The target, a Foxunavirus phage tail assembly protein or possibly one domain of it: MNDNKLPDYLTESEGSVNIKLSRQADIAGAKVQTLKMREPLVRDDEAAQLSANGNGTAYEMTLFANLLDVSVDDLRNLTTRDYRRIAAAYGRFTD

The starting design, a 91-residue minibinder: MDREKLKRKIEKLLERLERIEERVEELDIKDKEMKEKRLGRFEEAKREIKELLEEIDDEEDLWAIYEEYVHLRIHVHSYAWLLRKLEREMQ

Folding the sequences together gives this model.
């Protein structure tokens, strides 16, 4: 991961990562082909941990929804392929 | 993508989960049903990490391995938080 190369669906910018989806997704009633994940802060992690109370899936979904500024339902409607792209984007911030 | 570096990250993740499991086992948790449920989830996660270690040697798409690694790392991080919470409650 510490390489200069990214998978073809990620583009880094200052303080965020853009994610190209493999197909259009419905986000807040709009069709989109990309999502943008902001850099996680300590308070983002703290909030997700408290909300999830040790449930790994709830922690992940809450954290990603906050960082992407989408709803958990929006995440649940993504293909598993696109959801895994989001996980890779998160990995860019954490080494 | 460096296969050996990614493999080492996955190995370290397994070690971290094993340490979390050991510490949870040692706690005198009164709610035995909750303890058993959490340990079952740790065992499932360990199995998934071990499967990923088996796949990485032959998998050409290392980004697919990395995606799964990040997913598993996030869950282990949640388990580490749970361990710290349980330890505070037992003081």
């Amino acid at each position: 991961m510490n390489d200069n190369k990214l998978p073809d669906y990620l583009t880094e910018s200052e303080g965020s990562v853009n994610i190209k989806l493999s197909r259009q997704a419905d986000i807040a009633g709009a069709k989109v082909q990309t999502l943008k994940m902001r850099e996680p802060l300590v308070r983002d992690d703290e909030a997700a941990q408290l909300s999830a109370n040790g449930n790994g899936t709830a922690y992940e979904m809450t954290l990603f929804a906050n960082l992407l500024d989408v709803s958990v339902d929006d995440l649940r409607n993504l293909t598993t392929r696109d959801y895994r792209r989001i996980a890779a984007a998160y990995g860019r911030f954490t080494d | 993508m460096d296969r050996e570096k990614l493999k080492r990250k996955i190995e370290k993740l397994l070690e971290r989960l094993e340490r979390i499991e050991e510490r949870v086992e040692e706690l005198d948790i009164k709610d035995k049903e909750m303890k058993e449920k959490r340990l079952g989830r740790f065992e499932e996660a360990k199995r998934e990490i071990k499967e990923l270690l088996e796949e990485i040697d032959d998998e050409e798409d290392l980004w697919a391995i990395y995606e799964e690694y990040v997913h598993l790392r996030i869950h282990v991080h949640s388990y580490a938080w749970l361990l710290r919470k349980l330890e505070r409650e037992m003081q």

The binder lays its third helix across the target's helical residues Y59, E60, R84, A87, Y90 and G91. One end reaches the target's N-terminal loop, and the other meets the loop at N53 and G54. All structures and binding outcomes here are computed, not measured. Every change is to the binder and is judged against the working design, the best so far.

## Position 74

I74 packs against target Y59, E60, F64 and Y90. Suppose we swap in I74F: is that an upgrade for binding?

No, it is predicted to be a large downgrade. F74 keeps those neighbors and adds target L63, but binder R38 loses its hydrogen bonds to the target's N53 and G54. The ring may be too bulky to let the helix settle.

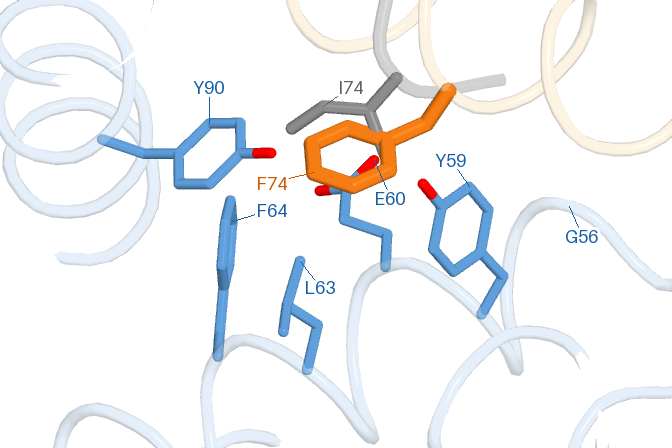
I74F near target Y59, E60, L63, F64 and Y90, with the old side chain gray, the new one orange and target residues blue. Dashes in these pictures mark polar contacts in a single prediction; the text counts only contacts that most of the models share.

## Positions 1 and 85

Binder M1 touches the target's M1 and D3, while K85 grazes target N53. Should M1A/K85P count as a gain-of-binding variant?

No, the predicted loss is large, and the model cannot place the binder reliably. Proline may disrupt the third helix, though the two changes are not separated.

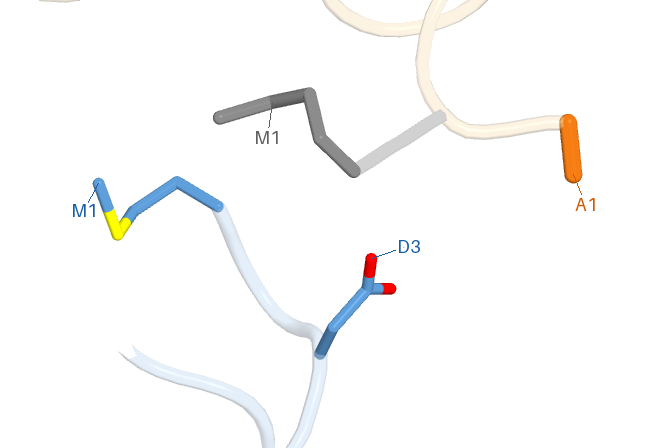
M1A beside target M1 and D3, with the variant laid onto the earlier design's pose.

## Positions 9 and 85

K9 only brushes target D95, as K85 does N53. Does K9Y/K85N gain or lose affinity?

It loses a great deal of predicted affinity, again with no dependable pose. Such faint contacts explain little, although removing two positive charges may matter near an acidic target.

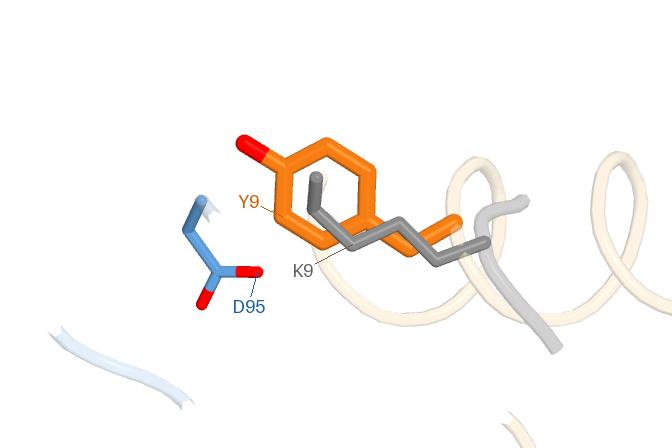
K9Y beside target D95.

## Position 82

L82 rests on target G54. What is the expected binding outcome of L82R?

Probably greatly diminished binding. R82 still touches G54, and binder H77 and S78 gain hydrogen bonds, but R38 loses its hold on the target loop. A charged side chain may sit poorly on this exposed backbone, especially near another arginine.

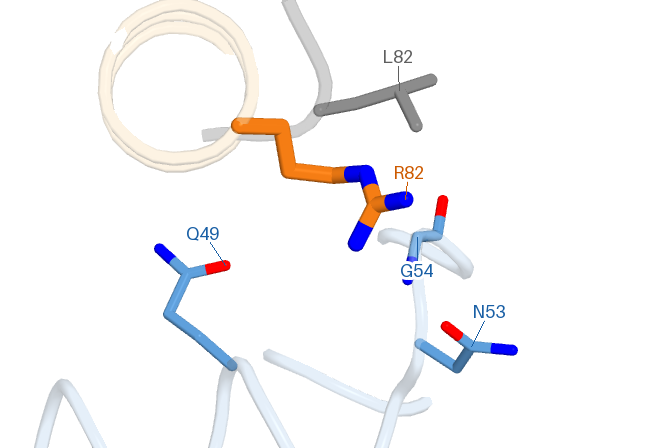
L82R near target Q49, N53 and G54.

## Positions 67 and 75

E67 forms a salt bridge with target R84 and a hydrogen bond with Y9. H75 packs on target G56 and T57 and hydrogen-bonds to E60. Does E67A/H75L tend to improve or spoil binding?

The model says it improves it, and this becomes the working design. A67 still packs on R84 and L75 on G56, while binder K85 gains a hydrogen bond to target N53. The lost polar bonds may not have repaid the cost of shedding water, but we cannot credit either change alone.

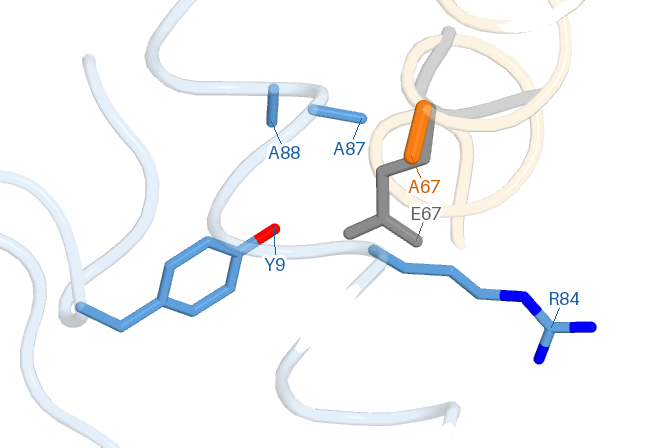
E67A near target Y9, R84, A87 and A88.

## Position 74 again

I74 still sits among target Y59, E60, F64 and Y90. What is the net effect of I74T?

A net gain in predicted binding, so T74 is carried forward. It gives up F64, keeps the other neighbors and hydrogen-bonds to E60. Together with the phenylalanine result, this suggests a tight site that suits a small side chain able to pair with the carboxylate.

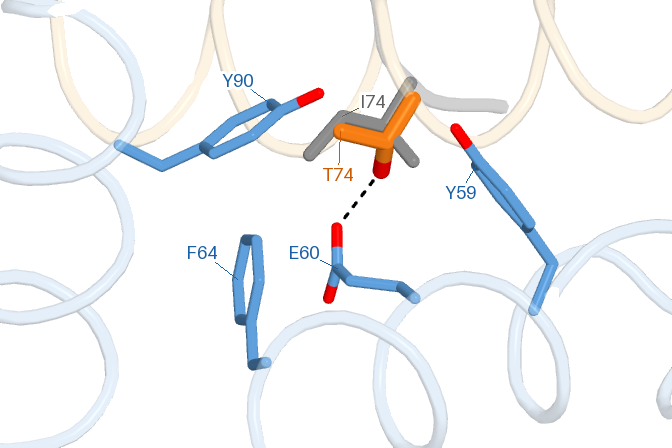
I74T among target Y59, E60, F64 and Y90.

## Position 9

K9, on the first helix, lies just within reach of target D95. Would K9I be an upgrade?

No, a predicted downgrade. I9 makes no lasting contact with the target. Attraction to the acidic C-terminus may be lost, which would also fit the variant containing K9Y, but the direct evidence is thin.

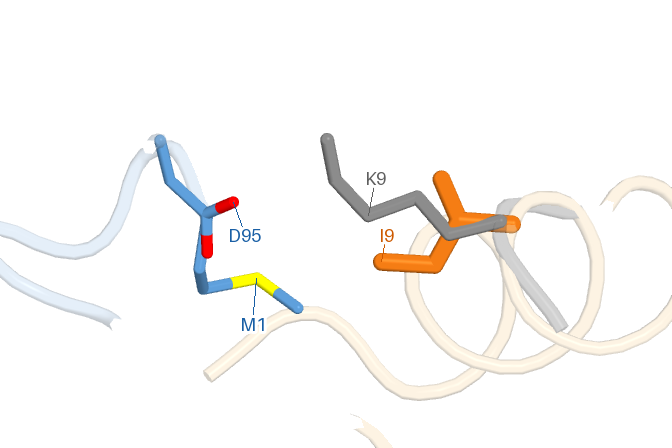
K9I with target M1 and D95.

## Positions 38 and 82

R38 hydrogen-bonds to the backbone of target N53 and G54, and L82 packs on G54. Is R38Q/L82F a gain-of-binding variant?

Yes, it gains predicted binding, and both changes join the working design. Q38 keeps the bond to G54, F82 covers both N53 and G54, and binder R41 now engages target G54 and N55. A flat ring plausibly suits the open surface at a glycine, though either change could be responsible.

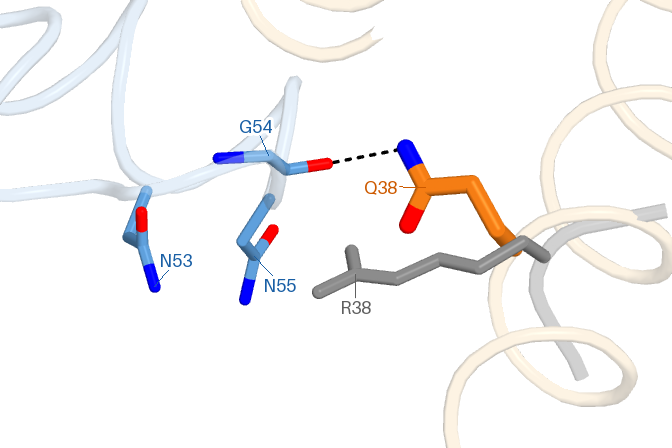
R38Q beside target N53, G54 and N55.

## Positions 70 and 73

V70 packs on target A87, Y90 and G91. R73 hydrogen-bonds to target T94 and forms a salt bridge with D95. Does V70P/R73L gain or lose affinity?

It loses affinity in the model. P70 no longer reaches Y90, L73 merely packs on T94, and binder Y66 lets go of target G91 and D95. A proline in mid-helix is a likely culprit, although the lost salt bridge may contribute.

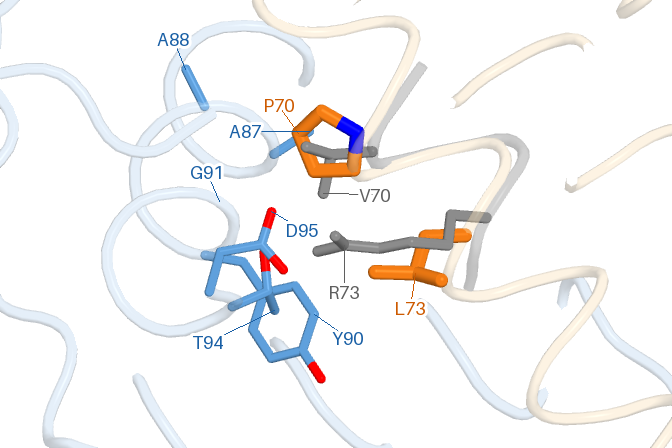
V70P/R73L near target A87, A88, Y90, G91, T94 and D95.

## Positions 66 and 67

Y66 packs on target A88, G91 and D95, hydrogen-bonding to the latter two. A67 rests on target R84 and A88. What should we expect from Y66R/A67G?

Probably unchanged binding, so the working design stands. R66 only grazes target D3, and G67 hardly touches its neighbors. The lost contacts look important, yet seem to contribute little.

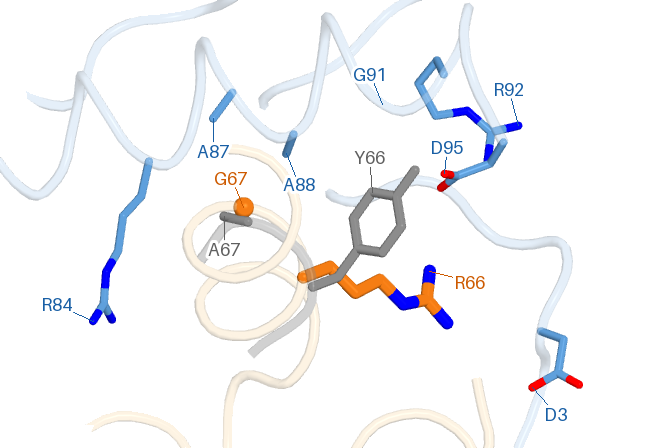
Y66R/A67G with target D3, R84, A88, G91 and D95.

## Positions 66 and 68

Y66 lies against target A88, G91 and D95, while E68 just skims R84. Does Y66K/E68S improve or spoil binding?

By prediction it does neither, and it is set aside. K66 forms a salt bridge with D95, and S68 remains marginal. The bridge might offset the lost ring, or this position may simply matter little.

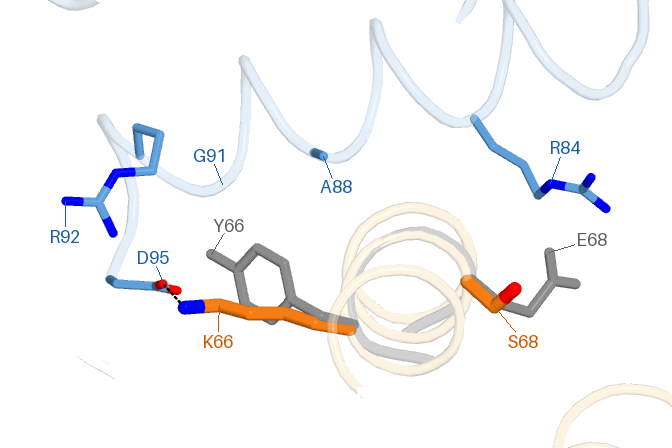
Y66K/E68S near target R84, A88, G91 and D95.

## Positions 60 and 86

The binder's own E60, in a loop, and L86, on the third helix, have no stable target contacts. What is the net effect of E60D/L86V?

No net effect is predicted, and neither change is kept. D60 and V86 also stay clear of the target, as we might expect of conservative changes outside the interface.

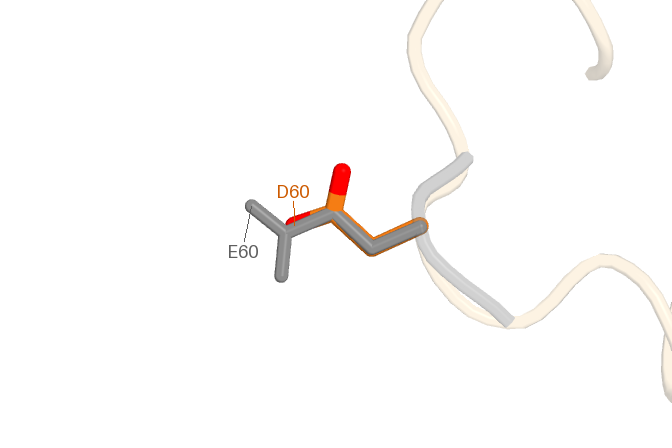
E60D, with no target residue close enough to draw.

## Positions 22 and 39

E22 and L39, on the first and second helices, do not engage the target. Would E22R/L39T be an upgrade?

No, the prediction is more of a wash, and the working design stays. Neither new residue reaches the target, which probably explains why even a charge reversal goes unnoticed.

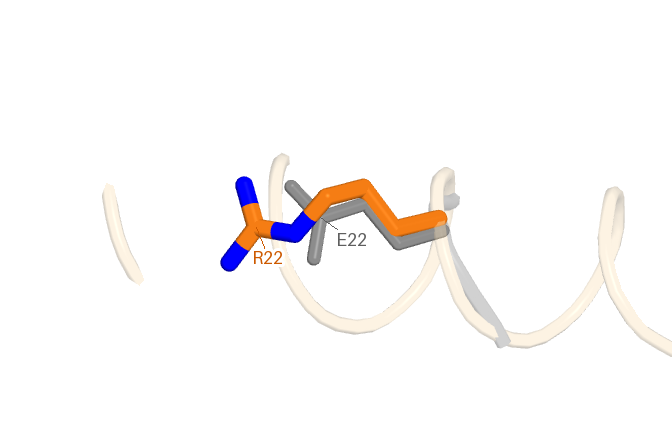
E22R, with no target residue close enough to draw.

## Position 1

Binder M1 now packs on target N2, with a hydrogen bond between their backbones. Should M1S count as a gain of binding?

No, predicted binding is neutral, and M1 stays. S1 loses that contact, so the meeting of chain ends seems dispensable. This points toward K85P as the trouble in M1A/K85P, without proving it.

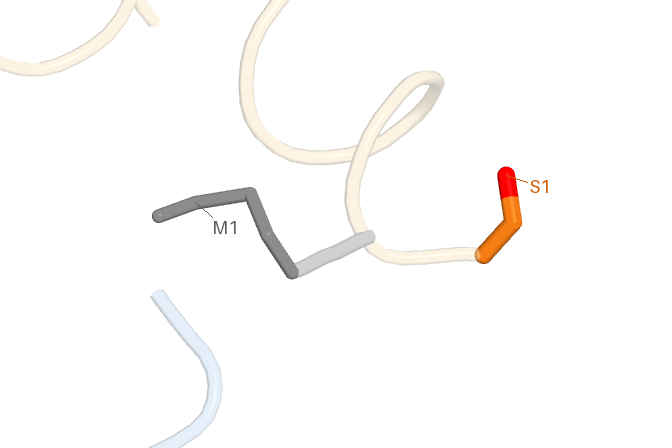
M1S, with the old binder laid onto the new pose and no target residue close enough to draw.

## Position 38

Q38 hydrogen-bonds to the backbone of target G54. Does Q38F gain or lose affinity?

It loses predicted affinity. F38 scarcely touches G54, binder S78 loses its bond to target Q49, and Y79 comes off target G56. Arginine and glutamine can both donate a hydrogen bond to this loop, and phenylalanine's inability to do so is the likely cause.

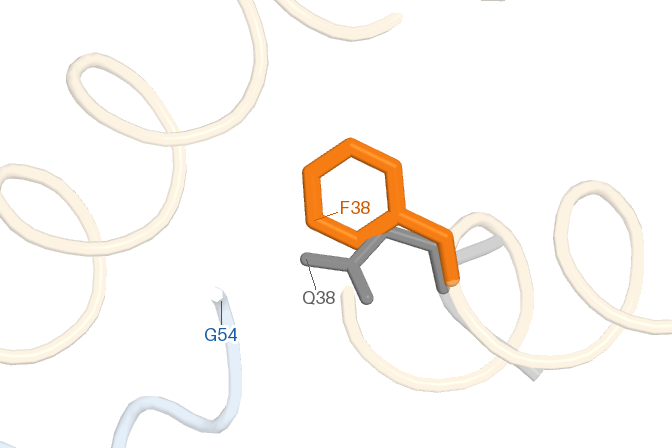
Q38F beside target G54.

## Position 73

R73 makes polar contacts with target T94 and D95. What is the expected outcome of R73W?

Probably unchanged binding, so R73 remains. W73 packs on T94 instead. The salt bridge appears replaceable, which strengthens the suspicion that proline caused the loss in V70P/R73L.

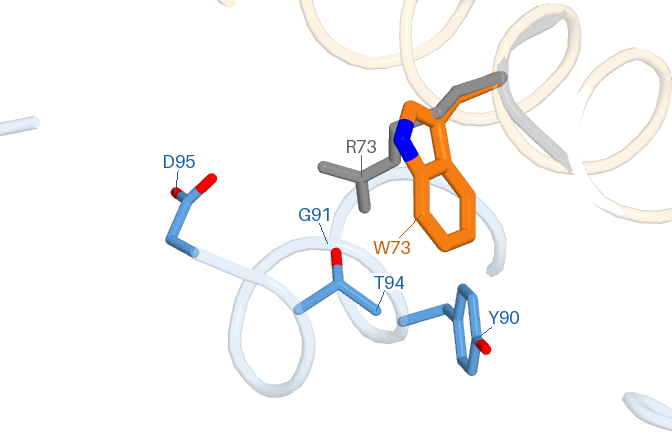
R73W near target Y90, G91, T94 and D95.

## Position 77

H77 hydrogen-bonds to target D45 and packs on Y59. Does H77W tend to improve or spoil binding?

In the model it seems to do neither, and H77 is kept. W77 lies against target Y90 and T94, perhaps trading one set of contacts for another of similar worth.

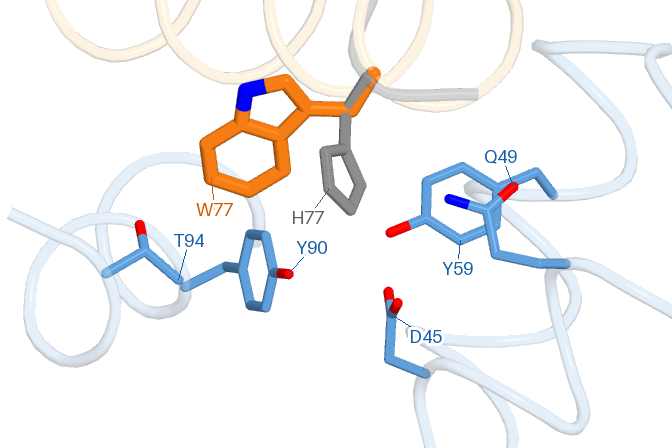
H77W among target D45, Q49, Y59, Y90 and T94.

## Position 66

Y66 still contacts target A88, G91 and D95. What is the net effect of Y66E?

No net effect on predicted binding, so Y66 stays. E66 has no persistent target contact, and binder R73 loses its salt bridge to D95. With arginine, lysine and glutamate all tolerated, this position probably carries little of the interface.

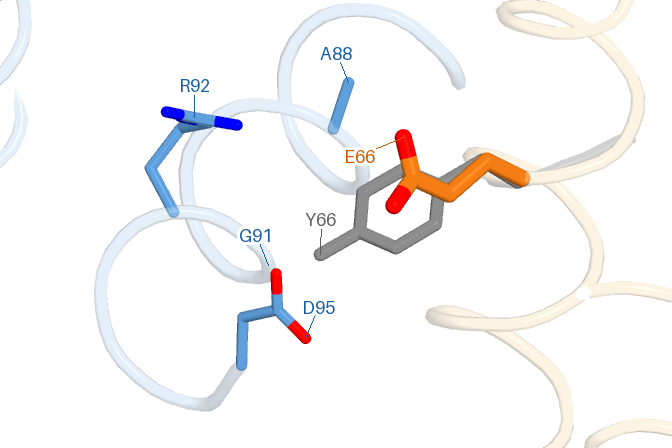
Y66E near target A88, G91, R92 and D95.

## What the predictions favor

The best design carries R38Q/E67A/I74T/H75L/L82F. It is predicted to bind far better than the start, with a confidently modelled interface.

Its sequence: MDREKLKRKIEKLLERLERIEERVEELDIKDKEMKEKQLGRFEEAKREIKELLEEIDDEEDLWAIYAEYVHLRTLVHSYAWFLRKLEREMQ

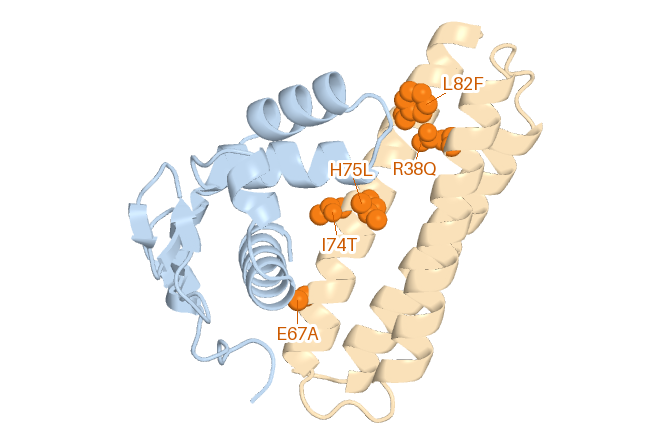
The final complex, with the target pale blue, the binder pale orange and side chains that differ from the start as orange spheres.

The predictions favor an unbroken third helix with compact side chains at its center. Position 74 is the clearest case: small, polar threonine suits target Y59 and E60, although its hydrogen bond does not persist in the final model. Beside it, V70 packs on target A87, Y90 and G91. Alanine at 67 and leucine at 75 are favored as a pair, against target R84 and G56. Binder W63, H71, S78 and W81 also make contacts, but their importance is untested.

At the target's N53–G54 loop, the predictions favor a hydrogen-bond donor at binder position 38, with glutamine there accompanied by phenylalanine at 82. The lysines at 9 and 85 are best retained, though 85 is never changed alone. Positions 1, 66, 73 and 77 tolerate the single changes tried, despite their contacts. The things to avoid are a bulky ring at 74, arginine at 82, a nonpolar ring at 38 and, most likely, proline in the binding helix.